User: I have a 66-residue minibinder for a YbjN domain-containing protein from an unclassified Chloroflexota bacterium.

Target: MARIGDWLRELGLDPGPAAVREEVTSWDLFCDSRRRPRVPVTVIAAPGVACVLWVHYAPPLGDAFRRSYRRLLRWNDEFPFVKFALAEDDRPILAAELPLETLDRDRLGEALARLLAVCDLLVDETEGWIWPGGQRPPPPAWPSAGTALIDRYAPGLGELAESPGEGHPPTAR

Starting binder: SPDEEELESIERRYRRARANGNDPAPMIAVVKALTRFIRRTDDPELKDRAYRAWLRAIRVYFTKRQ

The predicted pose of the binder on its target:
Amino acid sequence: MARIGDWLRELGLDPGPAAVREEVTSWDLFCDSRRRPRVPVTVIAAPGVACVLWVHYAPPLGDAFRRSYRRLLRWNDEFPFVKFALAEDDRPILAAELPLETLDRDRLGEALARLLAVCDLLVDETEGWIWPGGQRPPPPAWPSAGTALIDRYAPGLGELAESPGEGHPPTAR
Amino acid sequence: SPDEEELESIERRYRRARANGNDPAPMIAVVKALTRFIRRTDDPELKDRAYRAWLRAIRVYFTKRQ
Repeated sequence: MARIGDWLRELGLDPGPAAVREEVTSWDLFCDSRRRPRVPVTVIAAPGVACVLWVHYAPPLGDAFRRSYRRLLRWNDEFPFVKFALAEDDRPILAAELPLETLDRDRLGEALARLLAVCDLLVDETEGWIWPGGQRPPPPAWPSAGTALIDRYAPGLGELAESPGEGHPPTAR
Repeated sequence: SPDEEELESIERRYRRARANGNDPAPMIAVVKALTRFIRRTDDPELKDRAYRAWLRAIRVYFTKRQ
């Protein structure tokens, strides 16, 4: 358990203090990915159960974005080992689940890199969800922790590790 | 079985806790109960069922704690 916080710091991230409640430990942090500043991430762990990684992908979707749920389902079919879901307040989350018994720094880092790479890949197509007022912030200063993670774990990410200028995000229909 | 009855009882607590407005305390109690059940249960079907409930419960808890 304490090792997860240490691994996050070794990966270049800045987790807040571990929060322990009723045998569940969690860490909240913000990650600068390559194209999105301050992506909110929650890491959740319970011994004997799992480690779960959640990106709070966007604020709650309003009724005007109802057609966007079809896109989420199509992206879930395209990206291995990660999935979009809706929180109870219709906030899209992007999640991964990791077994604790085999978890190490590199498996944690690769899963985080995959989540951030999907965030970067989809940012243009989803900017209206992420910033519904239309005020998209400038990208983080380069290099960022997210760029470093994606570069470090590129062999395990396949096409997600490619630069956005070399390919196109998957088209949701 | 006694384990199946226990899990059904925890699942009823989940439904009541989910319906209990914005108070996160009943849901974290459900998460604790599911965590302990998963650790001690030898039946793989009940363990998988409890794990799915655990995922639902933590999602609700971390939404309400805000």

How does it sit?

Advisor: Binder helix 2 lies along the target's acidic Glu22–Glu23 loop and Val49. Helix 3 covers a strand surface including target Ile44, Val52 and Trp54, while helix 1 reaches Glu88. Both the structures and the effects of changes on binding are computed, not measured.

User: Every change is in the binder, and the residues it touches are the target's. Lys32 forms a salt bridge with Glu22. If we swap Lys32 to Asn, does the binder hold on any differently?

Advisor: Yes, it is predicted to hold far better. Asn32 hydrogen-bonds to the backbone of Arg21 and Glu23, while binder Arg36 takes up the bridge to Glu22. The short amide probably anchors the loop without sacrificing that charge pairing. This becomes the parent sequence.

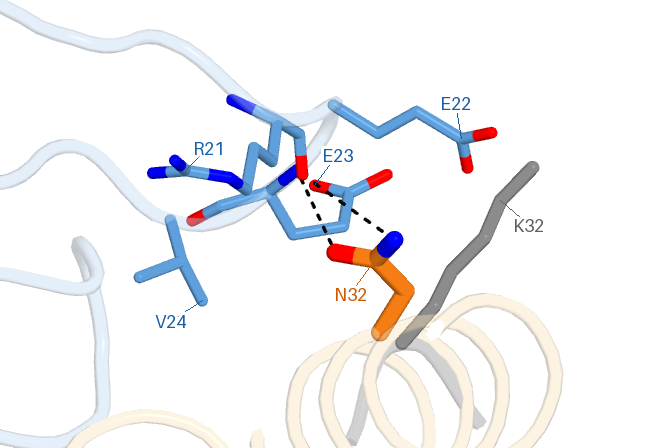
Lys32 to Asn beside target Arg21, Glu22 and Glu23, with the old side chain gray, the new one orange and target residues blue. These views use one predicted model apiece and draw its polar contacts as dashes; the description keeps to bonds found in a majority of the models.

User: Tyr61 rests against Arg21 and hydrogen-bonds to it. Does Tyr61 to Asp reduce affinity?

Advisor: Yes, predicted affinity falls. Asp61 makes a salt bridge with Arg21, which apparently cannot replace the ring's contact. Tyr61 stays.

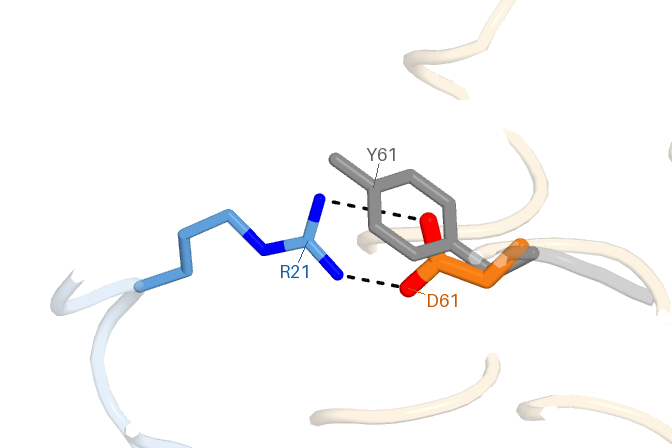
Tyr61 to Asp beside target Arg21.

User: Thr35 touches Glu23 and Val49. Predict the consequence of Thr35 to Ala for target engagement.

Advisor: Probably no change. Ala35 keeps Glu23 but loses Val49, and binder Val31 picks up Val24. The threonine seems dispensable, but the parent sequence stands.

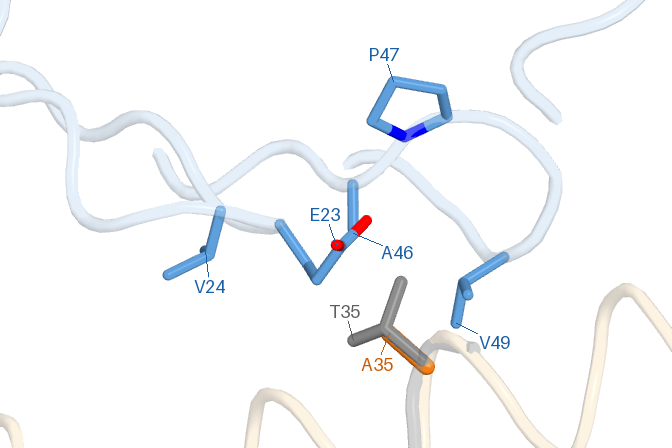
Thr35 to Ala near target Glu23 and Val49.

User: Thr63 contacts target Trp54 and Ala87, and its backbone hydrogen-bonds to Arg91. How does Thr63 to Asp alter recognition?

Advisor: Predicted recognition is about the same. Asp63 gains a salt bridge with Arg91 and a hydrogen bond to the Glu88 backbone. Lost contacts, including binder Tyr61's with Arg21, may offset these. The change is not kept.

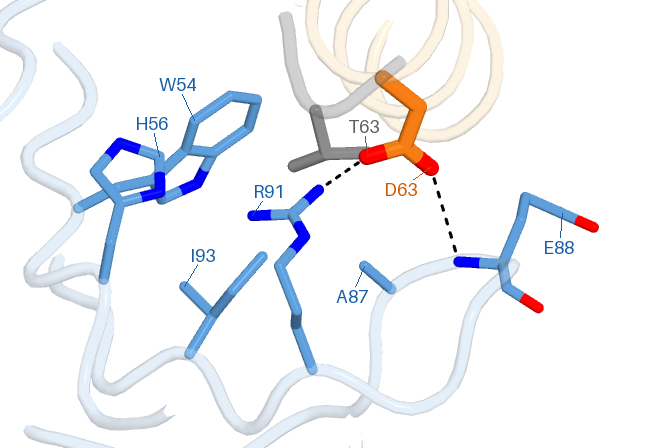
Thr63 to Asp near target Ala87, Glu88 and Arg91.

User: Take Arg18 to Lys, Thr35 to Ala and Lys64 to Gln. Arg18 pairs with Glu88, Thr35 touches Glu23 and Val49, and Lys64 grazes Glu88. Does this mutant bind more poorly than the parent sequence, as my colleague thinks?

Advisor: No, it is predicted to bind more strongly. Lys18 preserves the salt bridge, Ala35 retains Glu23, and Gln64 makes no lasting contact. Binder Phe62 gains Thr42, and Thr63 settles against Glu88 and Asp89. Ala35 alone was neutral, so the other changes or the combination may be responsible. All three carry forward.

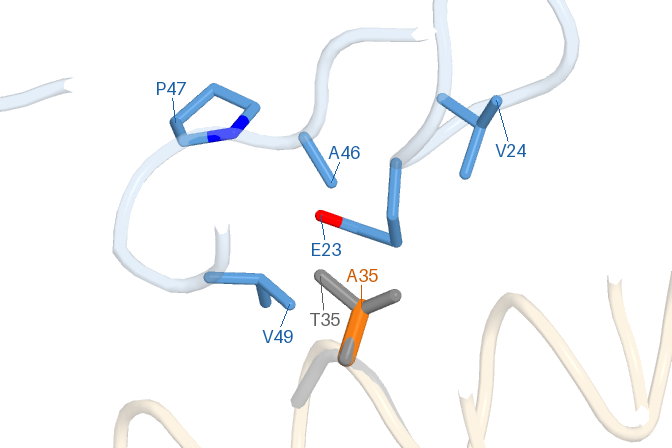
Thr35 to Ala near target Glu23 and Val49.

User: Now Arg39 to Leu, Trp54 to Leu and Val60 to Arg. Arg39 bridges to Glu23 and bonds to the Pro47 backbone, binder Trp54 covers Ala46, Val49 and Val52, and Val60 touches Glu88. Stronger or weaker?

Advisor: Much weaker, by prediction, with no reliable docked arrangement to inspect. Losing a charged anchor and a large aromatic could each hurt, but their effects cannot be separated. The parent sequence stays.

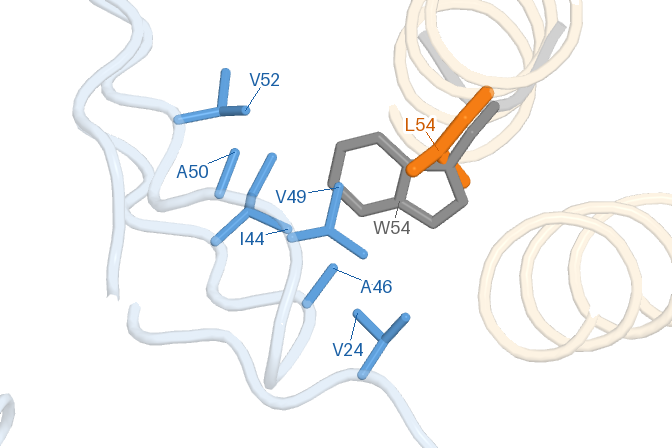
Binder Trp54 to Leu near target Ala46, Val49 and Val52.

User: Asn32 grips the loop backbone, Ala35 touches Glu23, and Tyr61 now only brushes Arg21. With Asn32 to Asp, Ala35 to Val and Tyr61 to Trp, does the hold differ?

Advisor: Yes, the modelled hold is far weaker, so the mutant is dropped. Val35 adds Ala46 and Val49, and Trp61 leans on Arg21. Asp32, however, loses the Arg21 backbone bond and puts negative charge near Glu22. It is the likeliest culprit, since a carboxylate lacks asparagine's hydrogen-bond donor.

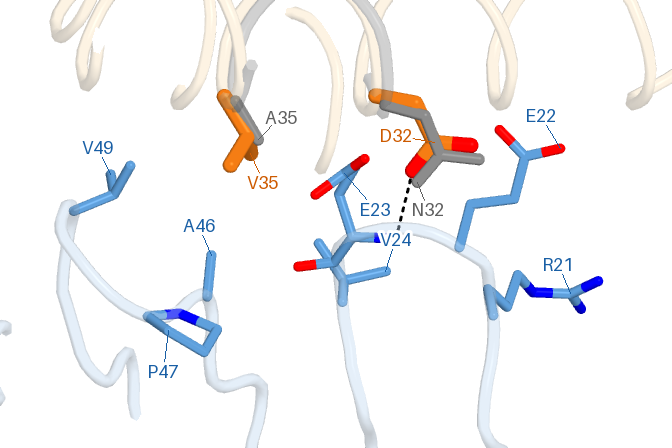
Asn32 to Asp and Ala35 to Val near target Arg21, Glu22, Glu23 and Val49.

User: Ile58 sits on target Val52 and Trp54, Arg59 on that tryptophan and Ala87, and Tyr61 skims Arg21. Do Ile58 to Pro, Arg59 to Met and Tyr61 to Leu reduce affinity?

Advisor: Yes, predicted affinity drops sharply, and no convincing complex emerges. Proline may disrupt helix 3 where it meets the hydrophobic strands, though the other changes could contribute. None is kept.

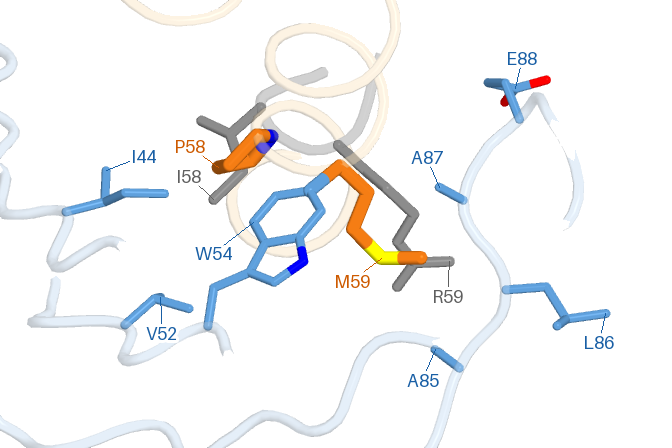
Ile58 to Pro and Arg59 to Met near target Val52, Trp54 and Ala87.

User: Ala35 touches Glu23, Leu55 touches Glu97, and Arg59 contacts target Trp54 and Ala87. What do Ala35 to Val, Leu55 to His and Arg59 to Lys mean for engagement?

Advisor: Probably stronger engagement. Val35 reaches Val49, His55 hydrogen-bonds to Glu97, and Lys59 still lies on target Trp54. A polar partner for the glutamate and fuller packing at Val49 are plausible reasons, though neither is isolated. This is the new parent sequence.

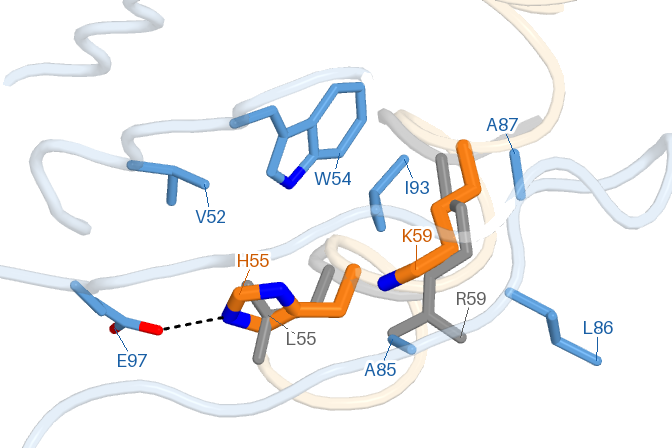
Leu55 to His and Arg59 to Lys near target Trp54 and Glu97.

User: Asn32 bonds to the loop backbone, Arg36 pairs with Glu22 and Glu23, and Arg39 with Glu23. How do Asn32 to Ile, Arg36 to Glu and Arg39 to Glu alter recognition?

Advisor: Predicted recognition worsens greatly. Ile32 touches Arg21 and Glu22 without hydrogen bonds, and both new glutamates face the acidic loop. Repulsion probably compounds the lost anchoring. The parent sequence stands.

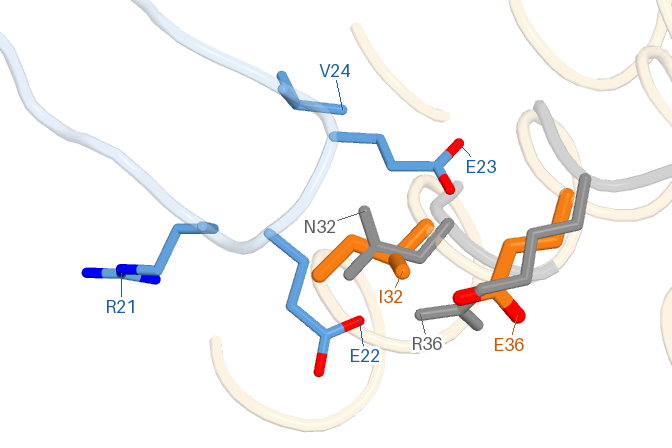
Asn32 to Ile and Arg36 to Glu beside target Arg21, Glu22 and Glu23.

User: Consider Asn32 to Ala, Trp54 to Met and Thr63 to Tyr. The originals contact the loop backbone, the patch around Val49, and Glu88 and Asp89, respectively. My colleague expects poorer binding. Is that so?

Advisor: Yes, predicted binding is far poorer, with no trustworthy placement on the target. Removing both the amide and the binder's tryptophan may undo two anchors at once; the tyrosine's role is unclear. These are discarded.

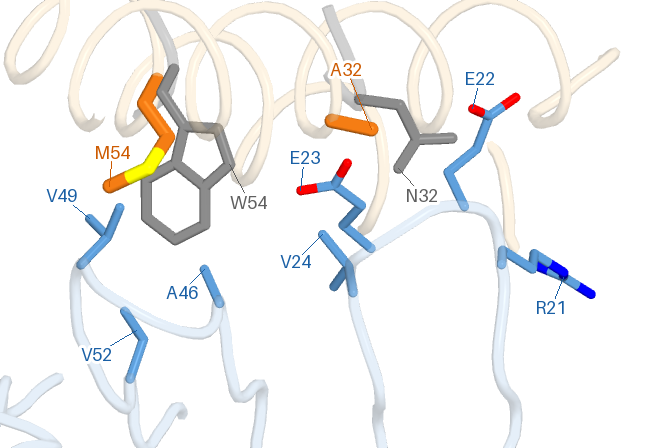
Asn32 to Ala and binder Trp54 to Met near target Glu22, Glu23, Val49 and Val52.

User: Next are Asn32 to Gln, Lys59 to Gly and Val60 to Asp. Asn32 holds the loop, Lys59 touches target Trp54, and Val60 touches Glu88. Stronger or weaker?

Advisor: Far weaker in the prediction, again without a dependable complex. Glutamine may be too long for the backbone bonds, glycine can loosen a helix, and aspartate could repel Glu88. None carries forward.

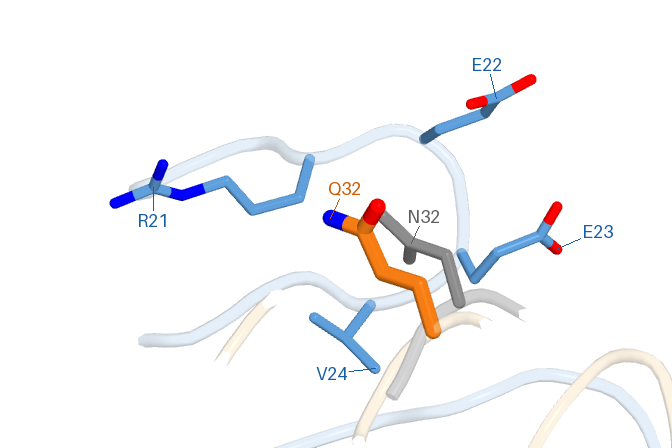
Asn32 to Gln beside target Arg21, Glu22 and Glu23.

User: Asn32 and Arg36 engage the acidic loop, and Thr63 touches Glu88 and Asp89. If we swap in Asn32 to Asp, Arg36 to Tyr and Thr63 to Arg, does the hold change?

Advisor: Yes, it is predicted to loosen greatly. Asp32 pairs with Arg21 but loses the bond to its backbone and sits near Glu22. Tyr36 scarcely reaches Glu23, and Arg63 touches Glu88 without a salt bridge. Poorer charge matching at the loop is the likely cost. The parent sequence stays.

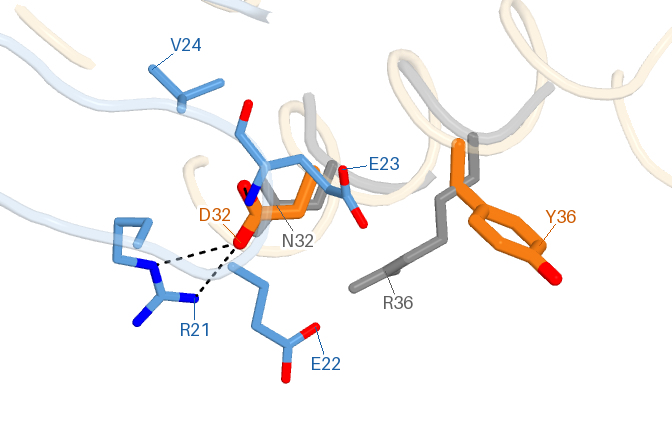
Asn32 to Asp and Arg36 to Tyr beside target Arg21, Glu22 and Glu23.

User: Val31 grazes Val24, Arg36 bridges both loop glutamates, and Tyr61 brushes Arg21. Do Val31 to Ala, Arg36 to Glu and Tyr61 to Glu reduce affinity?

Advisor: Yes, computed affinity falls steeply. Ala31 still grazes Val24 and Glu61 pairs with Arg21, but Glu36 confronts Glu23, and binder Arg65 loses Asp28. The charge reversal at 36 probably matters most. The mutant is set aside.

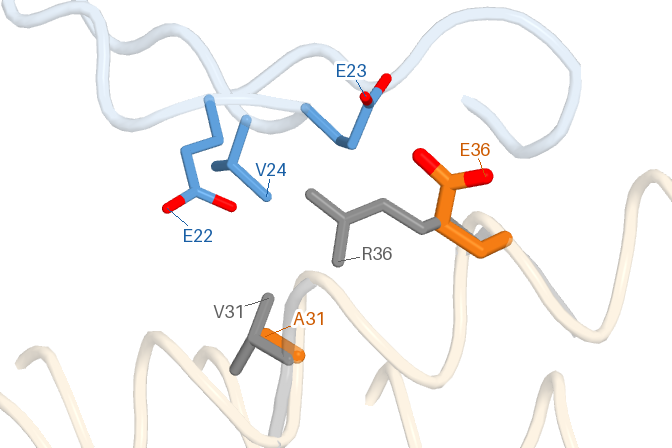
Val31 to Ala and Arg36 to Glu near target Glu22, Glu23 and Val24.

User: Lys18 pairs with Glu88, Val31 skims Val24, and Val35 contacts Glu23 and Val49. Predict engagement after Lys18 to Gln, Val31 to Ala and Val35 to Ile.

Advisor: Probably weaker. Gln18 trades the salt bridge for a hydrogen bond, Ala31 loses Val24, and Ile35 adds Ala46. The extra packing apparently does not compensate, so the parent sequence stands.

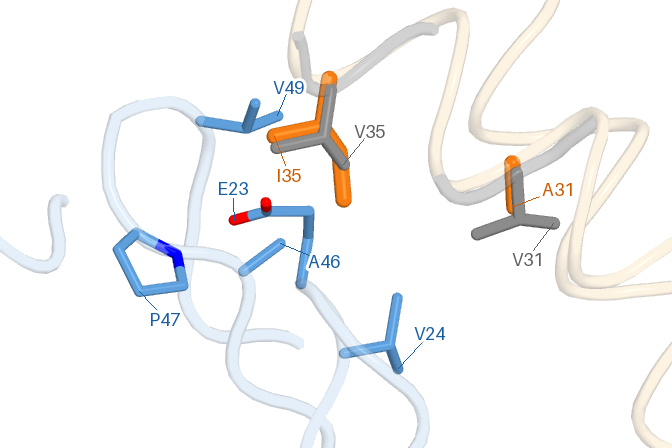
Val31 to Ala and Val35 to Ile near target Val24, Ala46 and Val49.

User: Asn32 bonds to the backbone of Arg21 and Glu23. How does Asn32 to Val, by itself, alter recognition?

Advisor: Modelled recognition worsens greatly. Val32 touches Arg21 and Glu22 but cannot make those bonds, and binder Arg39 loses its bond to Pro47. As a lone change, this is good evidence that the amide helps seat helix 2. Asn32 stays.

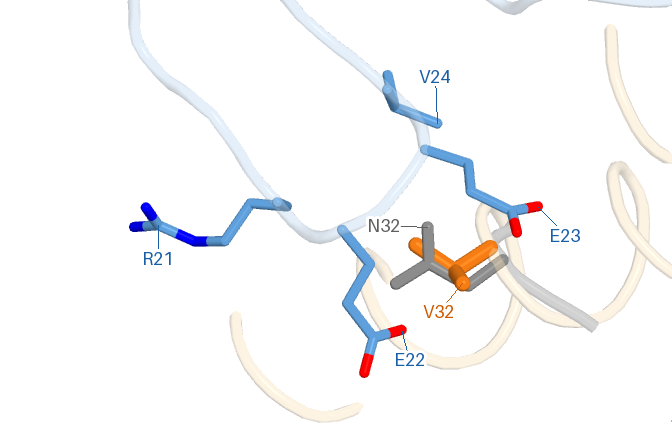
Asn32 to Val beside target Arg21, Glu22 and Glu23.

User: Asn32 holds the loop, Thr63 contacts Glu88 and Asp89, and Gln66 just reaches Arg91. Does my colleague correctly suspect poorer binding with Asn32 to Ala, Thr63 to Ile and Gln66 to Glu?

Advisor: Yes, much poorer binding is predicted. Ile63 meets Ala87, Asp89 and Arg91, and Glu66 pairs with Arg91. Ala32 touches the loop without bonding to its backbone, a loss that likely outweighs those gains. None is kept.

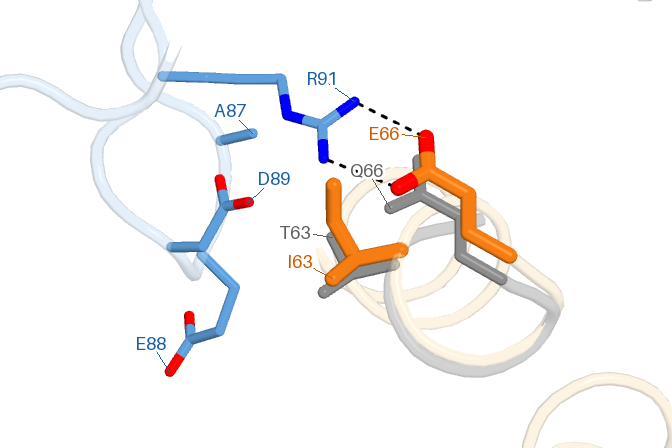
Thr63 to Ile and Gln66 to Glu near target Ala87, Asp89 and Arg91.

User: Arg36 pairs with Glu22 and Glu23, Ile38 rests on Val49, and His55 bonds to Glu97. With Arg36 to His, Ile38 to His and His55 to Lys, stronger or weaker?

Advisor: Weaker, as predicted here. His36 hydrogen-bonds to Glu22 but lacks both salt bridges, while His38 keeps Val49 and bonds to the Gly48 backbone. Lys55 pairs with Glu97 yet approaches target Lys83. The lost bridges and that repulsion may explain the decline. The parent sequence stays.

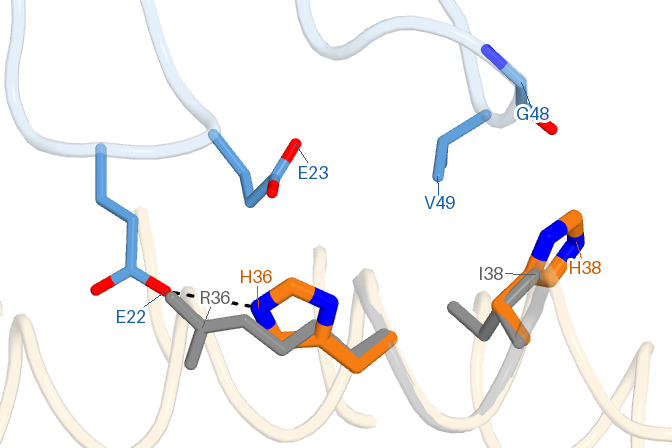
Arg36 to His and Ile38 to His near target Glu22, Glu23, Gly48 and Val49.

User: Which design is best overall, and what does this target want?

Advisor: The best carries Lys18, Asn32, Val35, His55, Lys59 and Gln64, and is predicted to bind far better than the start, with a confidently modelled interface.

Final binder: SPDEEELESIERRYRRAKANGNDPAPMIAVVNALVRFIRRTDDPELKDRAYRAWHRAIKVYFTQRQ

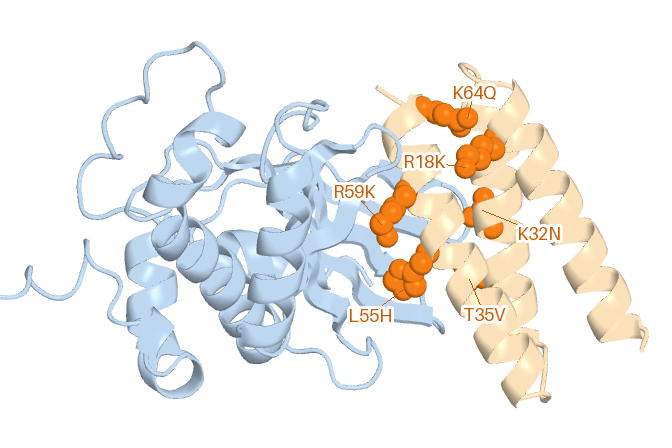
The final complex, with the target pale blue, the binder pale orange and side chains that differ from the start as orange spheres.

Most clearly, the predictions favor asparagine at binder position 32, bonding to the backbone of target Arg21 and Glu23. They also favor arginines at 36 and 39 facing the acidic loop, and a positive side chain at 18 for Glu88. Binder Val35, Ile38 and Trp54 cover target Val49, while Ile58 and Phe62 pack against target Trp54. Binder Tyr51 and His55 hydrogen-bond to Glu97, and Arg65 pairs with Asp28. Support for these other positions comes from combined changes or contacts alone, so it is less certain. Positions 35 and 63 tolerate some variation.

The predictions argue against replacing Asn32, placing acids opposite Glu22 and Glu23, shrinking binder Trp54, or putting proline in helix 3. New salt bridges to target Arg21 or Arg91 bring no predicted gain in these mutants, so they are a poor reason to give up packing or backbone hydrogen bonds.